Side-chain preferences of a minibinder against a cupin protein

The target is a cupin domain-containing protein from the Bacteroidota/Chlorobiota group. The site is made mostly of loops, with a few neighbouring strand residues, and mixes aromatic and charged side chains.

Target sequence: MNTFRVTRVYHDAAGESHFAEDEYPLTDKGAIGSLSEQVQVKSLIFRTVPPTYDFDFHNAPQKQFIVLLDGSIEIETSLGEKRVFNAGEVIKVEDTEGKGHRTRNLIPVTRHSVFITYE

The starting design is a helical minibinder of 77 residues: GAEVERLIDELVELYREDSPKLAANFRQQVDMRRAVVGPLTPKSVGRLERAMGRYEPKNAERAAKLFKELRDEVKKQ

Folding the sequences together gives this model.
Amino acid sequence: MNTFRVTRVYHDAAGESHFAEDEYPLTDKGAIGSLSEQVQVKSLIFRTVPPTYDFDFHNAPQKQFIVLLDGSIEIETSLGEKRVFNAGEVIKVEDTEGKGHRTRNLIPVTRHSVFITYE
Amino acid sequence: GAEVERLIDELVELYREDSPKLAANFRQQVDMRRAVVGPLTPKSVGRLERAMGRYEPKNAERAAKLFKELRDEVKKQ
Repeated sequence: MNTFRVTRVYHDAAGESHFAEDEYPLTDKGAIGSLSEQVQVKSLIFRTVPPTYDFDFHNAPQKQFIVLLDGSIEIETSLGEKRVFNAGEVIKVEDTEGKGHRTRNLIPVTRHSVFITYE
Repeated sequence: GAEVERLIDELVELYREDSPKLAANFRQQVDMRRAVVGPLTPKSVGRLERAMGRYEPKNAERAAKLFKELRDEVKKQ
């Protein structure tokens, strides 16, 4: 099955944060590529992030996608699991309650990203 | 409001008594919520209080009083 994979950060009932994988099925549309169903969203925010960014454990302020346009980050979940995300990746953050996650730059550059809020 | 900003600043200074990192974390959470969601509401202030409580800060009782004042003040807005 052709899918677009998005890593998701969520909280469980006990308040721990975790990674999961969401897969969006892609339908072949020929010359224009393969597309998912429409995903309903609320707002879009363009963002620059300072080179020294290190935001200690915090909650997602709202459910959102994060599109990384450049740079590289590490996200750490509450039980210590860490993952690296690079330019071109899409992350879905949903841990609006619980212990939260930590995000830090791995490359000390001003980086660019987009927040796309949903729900 | 000027009173909302004063109360946020007091909470920042209160958390600085724990550490500069905790004060910075609180300020960053406030700033991020405002940028993504909009002006603080009683509900979002409640979420901030719960988030900060998970750090088990030294001055929890004083923080709770300031959060109550902040909730009351944002309700007027």

The binder meets the site with its second and third helices. All the contacts and outcomes described here are computed from predicted structures of the complex, and none is measured.

The first design combines Lys21Arg and Tyr55Phe, and is predicted to be a better binder than the start. On helix 2, Lys21 has no steady partner, whereas arginine forms a salt bridge with target Asp56, despite lying near the target's positive Arg102. On helix 3, binder residue 55 gives up its hydrogen bond to the backbone of target Phe57 and now only grazes that residue. The salt bridge may outweigh this loss, though the two effects are not separated. Both mutations go into the current lead.

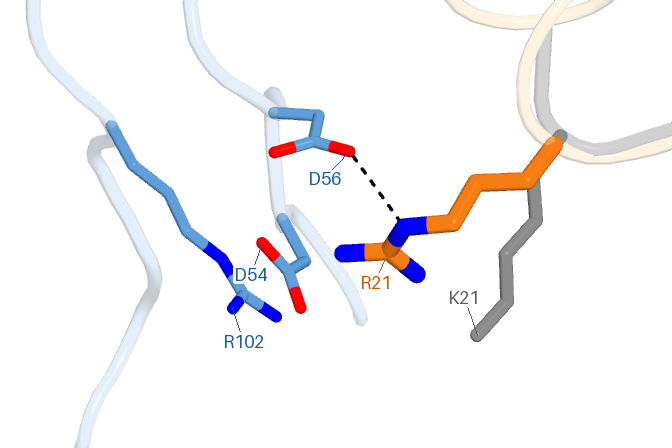
Lys21Arg beside target Asp54, Asp56 and Arg102, with the old side chain gray, the new one orange and target residues blue. Only one of the repeated predictions is pictured each time, with dashes for its possible hydrogen bonds; only those that persist from model to model count as bonds in the text.

The Arg21Thr variant should bind less tightly than the current lead. Threonine is short and uncharged, so it loses the salt bridge and hardly reaches target Asp56, which suggests that engaging this aspartate matters. Arg21 stays.

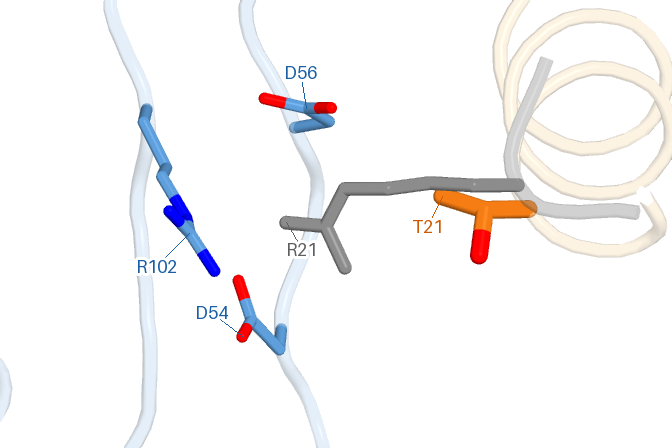
Arg21Thr with target Asp54, Asp56 and Arg102.

With Gln28Met and Phe55His, binding is likely to be better. On helix 2, Gln28 rests against target Phe55, while methionine, whose flexible, sulfur-containing chain suits aromatic rings, also reaches target Tyr53. Binder His55 lies against target Phe57 and restores the hydrogen bond to its backbone, and binder Arg21 gains a salt bridge with target Asp54. Either mutation could be responsible, and both join the current lead.

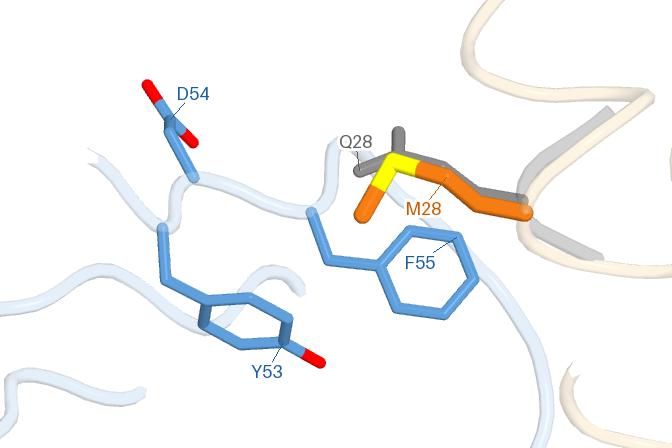
Gln28Met with target Tyr53, Asp54 and Phe55.

Relative to the current lead, Arg33Met gives a better predicted binder. Both side chains sit against target Pro61 from helix 2. The new contacts appear on helix 3, where binder Arg47 gains hydrogen bonds to the backbone of target Ala60, Pro61 and Thr96. Perhaps removing a positive charge lets Arg47 settle in, while methionine still gives the proline a nonpolar partner. Met33 is carried forward.

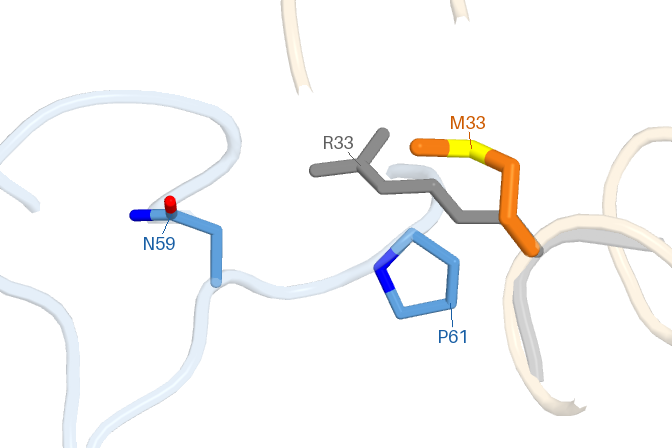
Arg33Met with target Asn59 and Pro61.

The Thr41Ser variant should bind about as well as the current lead. This binder loop position has no steady contact with the target in either form, so dropping a methyl group plausibly matters little. Thr41 is retained.

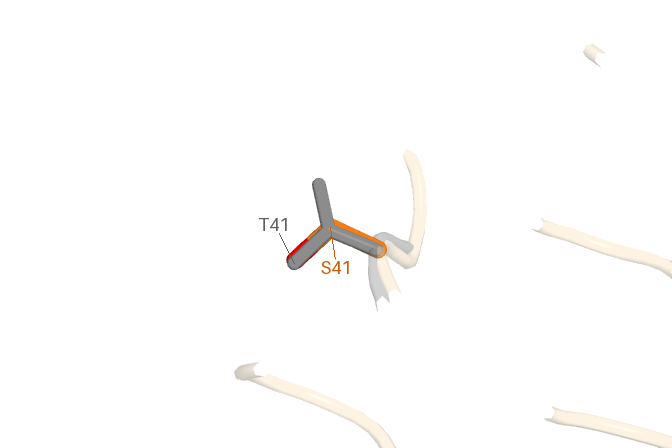
Thr41Ser, with no target residue near enough to draw.

If Val36Met is made, binding is likely to be comparable. Val36, on helix 2, sits against the target's nonpolar Ile45, Pro61 and Phe115. Methionine leaves Ile45 but extends to target Gln62, Gln64 and Thr117. Trading a hydrophobic neighbour for polar ones may explain why the wider reach brings no clear benefit, and valine stays.

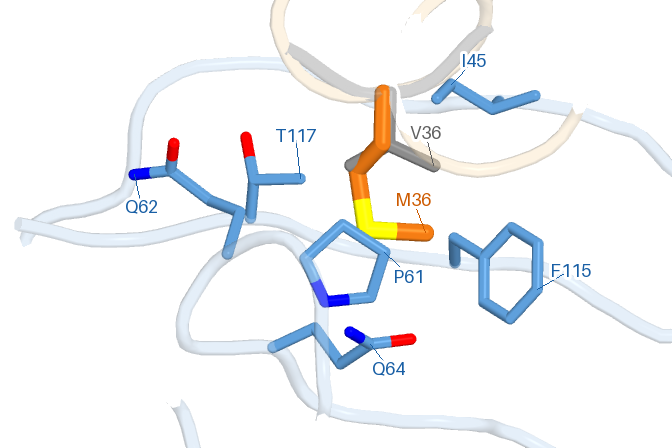
Val36Met with target Ile45, Pro61, Gln62, Gln64, Phe115 and Thr117.

Arg21Asn is predicted to give an equivalent binder. In the current lead, Arg21 now simply rests against target Asp56, still close to target Arg102. Asparagine hydrogen bonds to Asp56 and avoids the like charge. Taken with the threonine result, this suggests that contact with Asp56 matters more than a positive charge as such. The lead is unchanged.

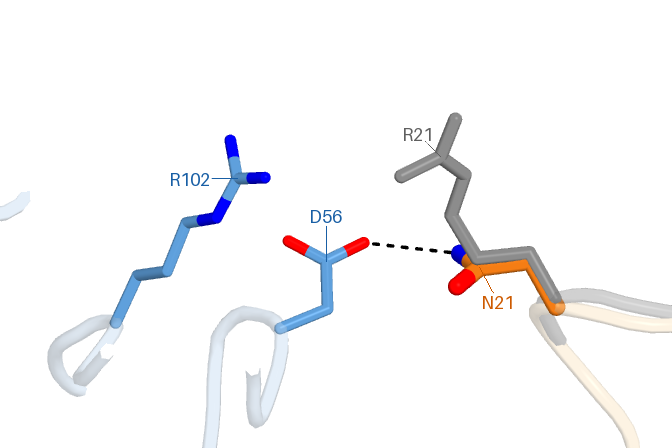
Arg21Asn with target Asp56 and Arg102.

The design with Val36Leu and Arg50Val should bind far less tightly than the current lead. Leu36 keeps valine's partners and adds a backbone hydrogen bond to target Gln62, but on helix 3, Val50 loses arginine's salt bridge with target Glu97. Binder Arg47 loses its own bridge to Glu97 too, while binder Met32 and Met33 come away from target Phe115 and Pro61, respectively. Losing the charge pairing is a plausible cause, although the larger leucine may also disturb the fit. Neither is kept.

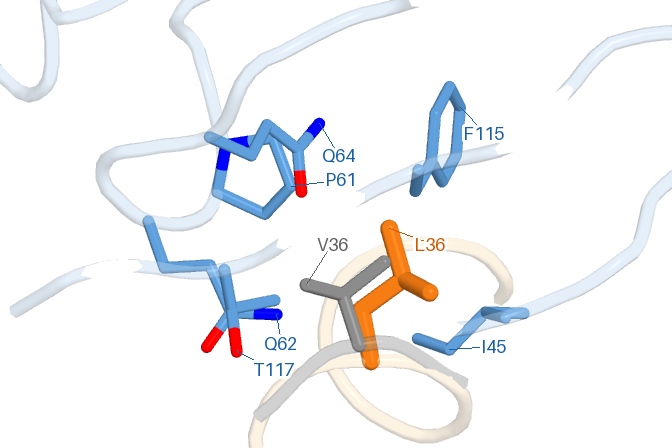
Val36Leu with target Ile45, Pro61, Gln62 and Phe115.

With Asn25Val and Arg50Tyr, binding is likely to be poorer. Asn25, on helix 2, hydrogen bonds to the backbone of target Asp56 and Phe57, whereas valine has no polar side-chain group and merely leans on Asp56. Tyr50 loses the bridge to target Glu97. Packing also shifts, with binder Met28 exchanging target Tyr53 for His58 and binder Met33 leaving target Pro61. Either polar loss could contribute, and the pair is set aside.

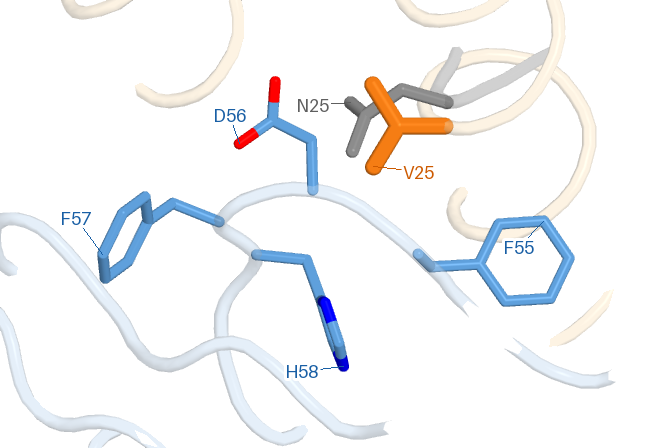
Asn25Val with target Phe55, Asp56, Phe57 and His58.

Together, Val37Asn and His55Tyr make a poorer predicted binder than the current lead. On helix 2, Asn37 keeps valine's contact with target Pro61 and adds hydrogen bonds to its backbone and to target Gln62. Binder Tyr55 still bonds to the backbone of target Phe57 but lacks histidine's packing there, and binder Met33 slips off Pro61. The added hydrogen bonds apparently do not repay the lost packing, so neither mutation is kept.

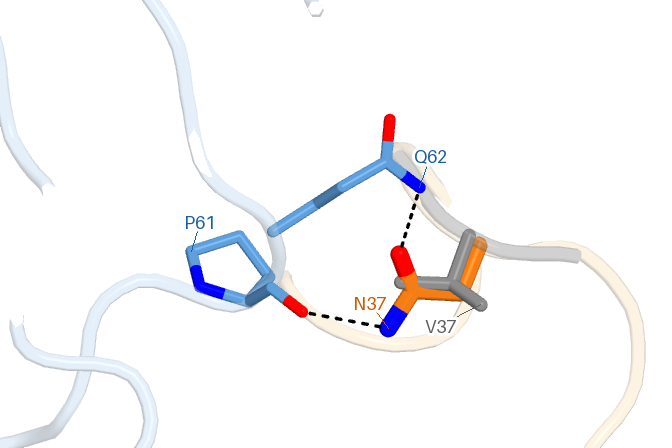
Val37Asn with target Pro61 and Gln62.

The variant with Met28Gln and Met32Tyr should bind less tightly. Met32, on helix 2, lies against target Phe55, Pro61 and Phe115, and tyrosine keeps these while adding target His58. However, Gln28 no longer reaches target Tyr53, and binder His55 stops packing against target Phe57. This fits a preference for methionine at 28, though the rigid ring at 32 could share the blame. Both methionines stay.

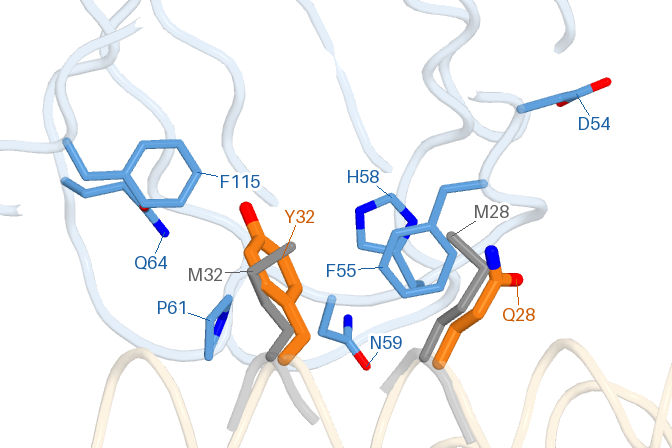
Met32Tyr and Met28Gln with target Phe55, His58, Pro61 and Phe115.

If Ala35Trp and Arg54Gln are made, binding is likely to be comparable. On helix 2, tryptophan settles against target Ile45, which alanine only brushes. On helix 3, glutamine lies along target Gly98 and Lys99 just as arginine does. Unless the effects cancel, neither bulk at 35 nor charge at 54 seems important, and the current lead stands.

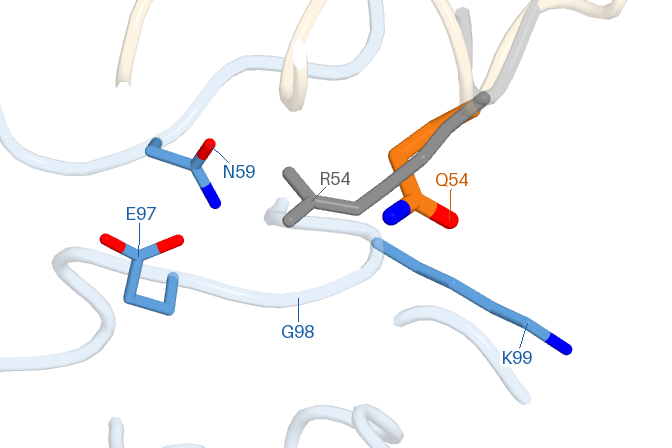
Arg54Gln with target Asn59, Glu97, Gly98 and Lys99.

Relative to the current lead, Asn25Asp is predicted to make a far poorer binder. The shape hardly changes, but aspartate lacks asparagine's hydrogen bond donor. The bonds to the backbone of target Asp56 and Phe57 disappear, a negative charge lands beside Asp56, and binder His55 loses its packing against Phe57. Repulsion on top of the lost bonds probably explains the size of the drop. Asn25 stays.

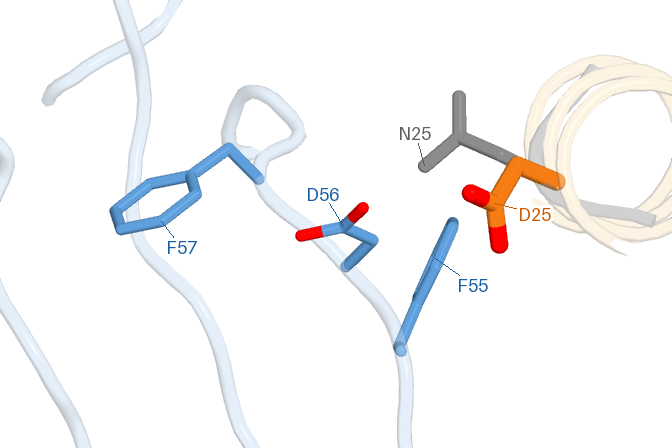
Asn25Asp with target Phe55, Asp56 and Phe57.

The design with Asn25Trp and Met28Tyr should bind far less tightly and is dropped. It replaces the binder's link to the target Asp56 and Phe57 backbone, along with its cover for target Tyr53 and Phe55. The large rings may simply not fit, but the complex cannot be modelled reliably, so there are no new contacts to explain the result.

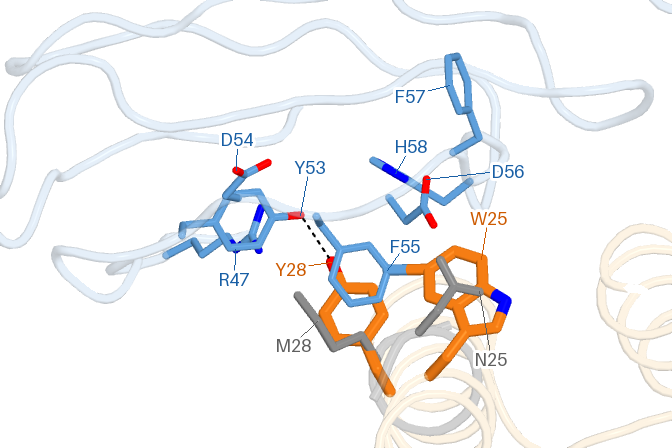
Asn25Trp and Met28Tyr with target Tyr53, Phe55, Asp56 and Phe57.

With Arg21Asn and Val37His, binding is likely to be much poorer. Asn21 again hydrogen bonds to target Asp56. His37 swaps valine's packing against target Pro61 for a bond to its backbone and contact with target Gln62. Because Arg21Asn alone is about neutral, suspicion falls on the histidine, which may be too large or polar for this spot. Neither is adopted.

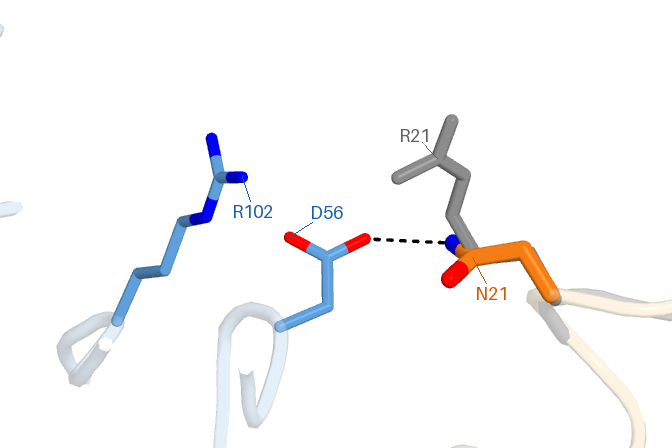
Arg21Asn beside target Asp56 and Arg102.

Gln29Tyr with His55Met makes a far poorer predicted binder than the current lead. On helix 2, Tyr29 keeps glutamine's contacts with target Phe55 and His58, and adds packing and a hydrogen bond with target Asn59. Binder Met55, however, loses the bond to target Phe57 and scarcely meets it, while binder Asn25 loses its bond to target Asp56. A looser hold on this stretch of backbone may be the cause, through either mutation, and both are discarded.

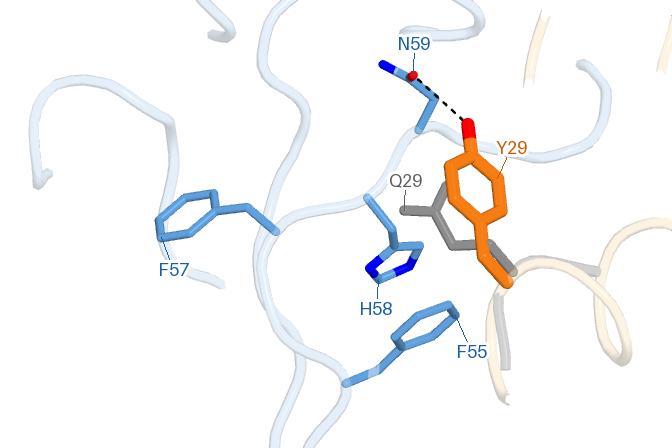
Gln29Tyr with target Phe55, Phe57, His58 and Asn59.

The variant with Arg21Glu and Val37Lys should bind less tightly. Glu21 loses contact with target Asp56, as one might expect of like charges. Lys37 keeps target Pro61 and reaches Gln62, but brings a charge to a previously nonpolar contact. Either could be costly, and the lead is unchanged.

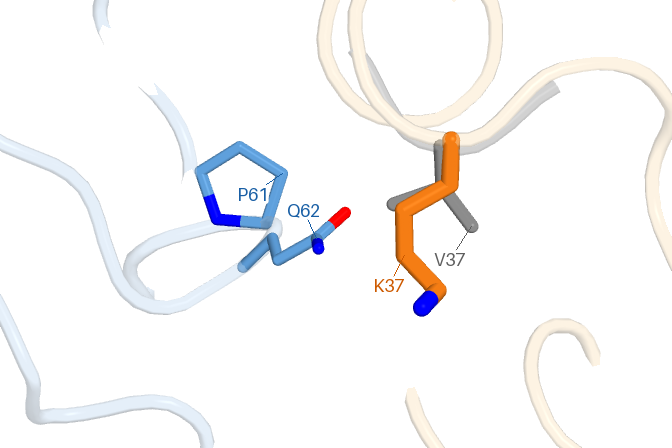
Val37Lys with target Pro61 and Gln62.

If Asn25Val and Met32Thr are made, binding is likely to be comparable. Val25 again trades the backbone hydrogen bonds for simple contact with target Asp56, and the shorter Thr32 keeps target Pro61 but loses Phe55 and Phe115. Binder Met28 shifts from target Tyr53 to His58. The contacts do not explain why these losses cost so little, but the result suggests that neither Asn25 nor Met32 is indispensable. The pair is not carried forward.

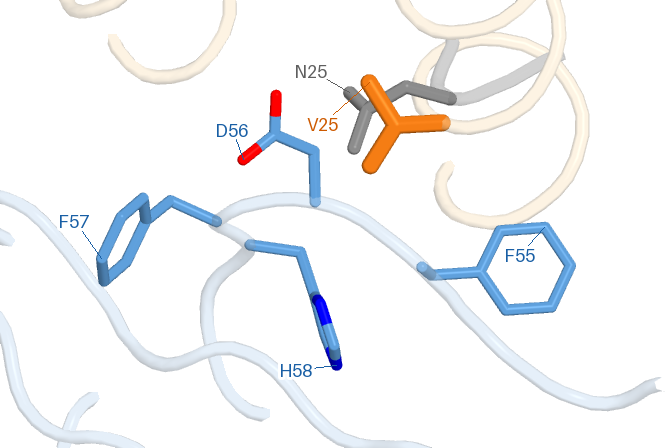
Asn25Val beside target Phe55, Asp56, Phe57 and His58.

The best design overall carries Lys21Arg, Gln28Met, Arg33Met and Tyr55His. It is predicted to bind far better than the start, with a confidently modelled interface.

Final sequence: GAEVERLIDELVELYREDSPRLAANFRMQVDMMRAVVGPLTPKSVGRLERAMGRHEPKNAERAAKLFKELRDEVKKQ

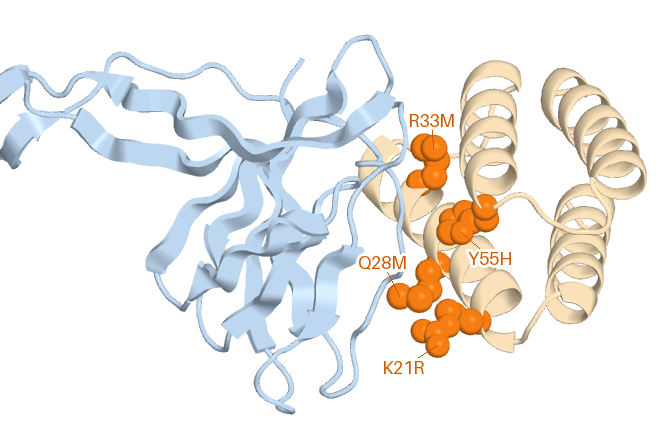
The whole final complex, with the target pale blue, the binder pale orange and side chains that differ from the start as orange spheres.

For this target, the predictions favor a largely nonpolar face on binder helix 2. Met28 covers target Tyr53 and Phe55, with binder Gln29 alongside, while binder Met32, Met33, Val36 and Val37 gather around target Pro61. There is some latitude at 32 and 36, but every design with a polar or charged residue at 37 fares worse, always alongside a second mutation.

Around that face, the predictions favor arginine or asparagine at binder position 21 to reach target Asp56, a compact neutral residue such as asparagine at 25, and arginines at 47 and 50 to pair with target Glu97. Histidine at binder position 55 both packs against and hydrogen bonds to target Phe57, although its contribution is never isolated. The things to avoid are negative charge near target Asp56, large rings at binder positions 25 and 28 together, and giving up the Glu97 salt bridges or the Phe57 contact in exchange for new hydrogen bonds elsewhere.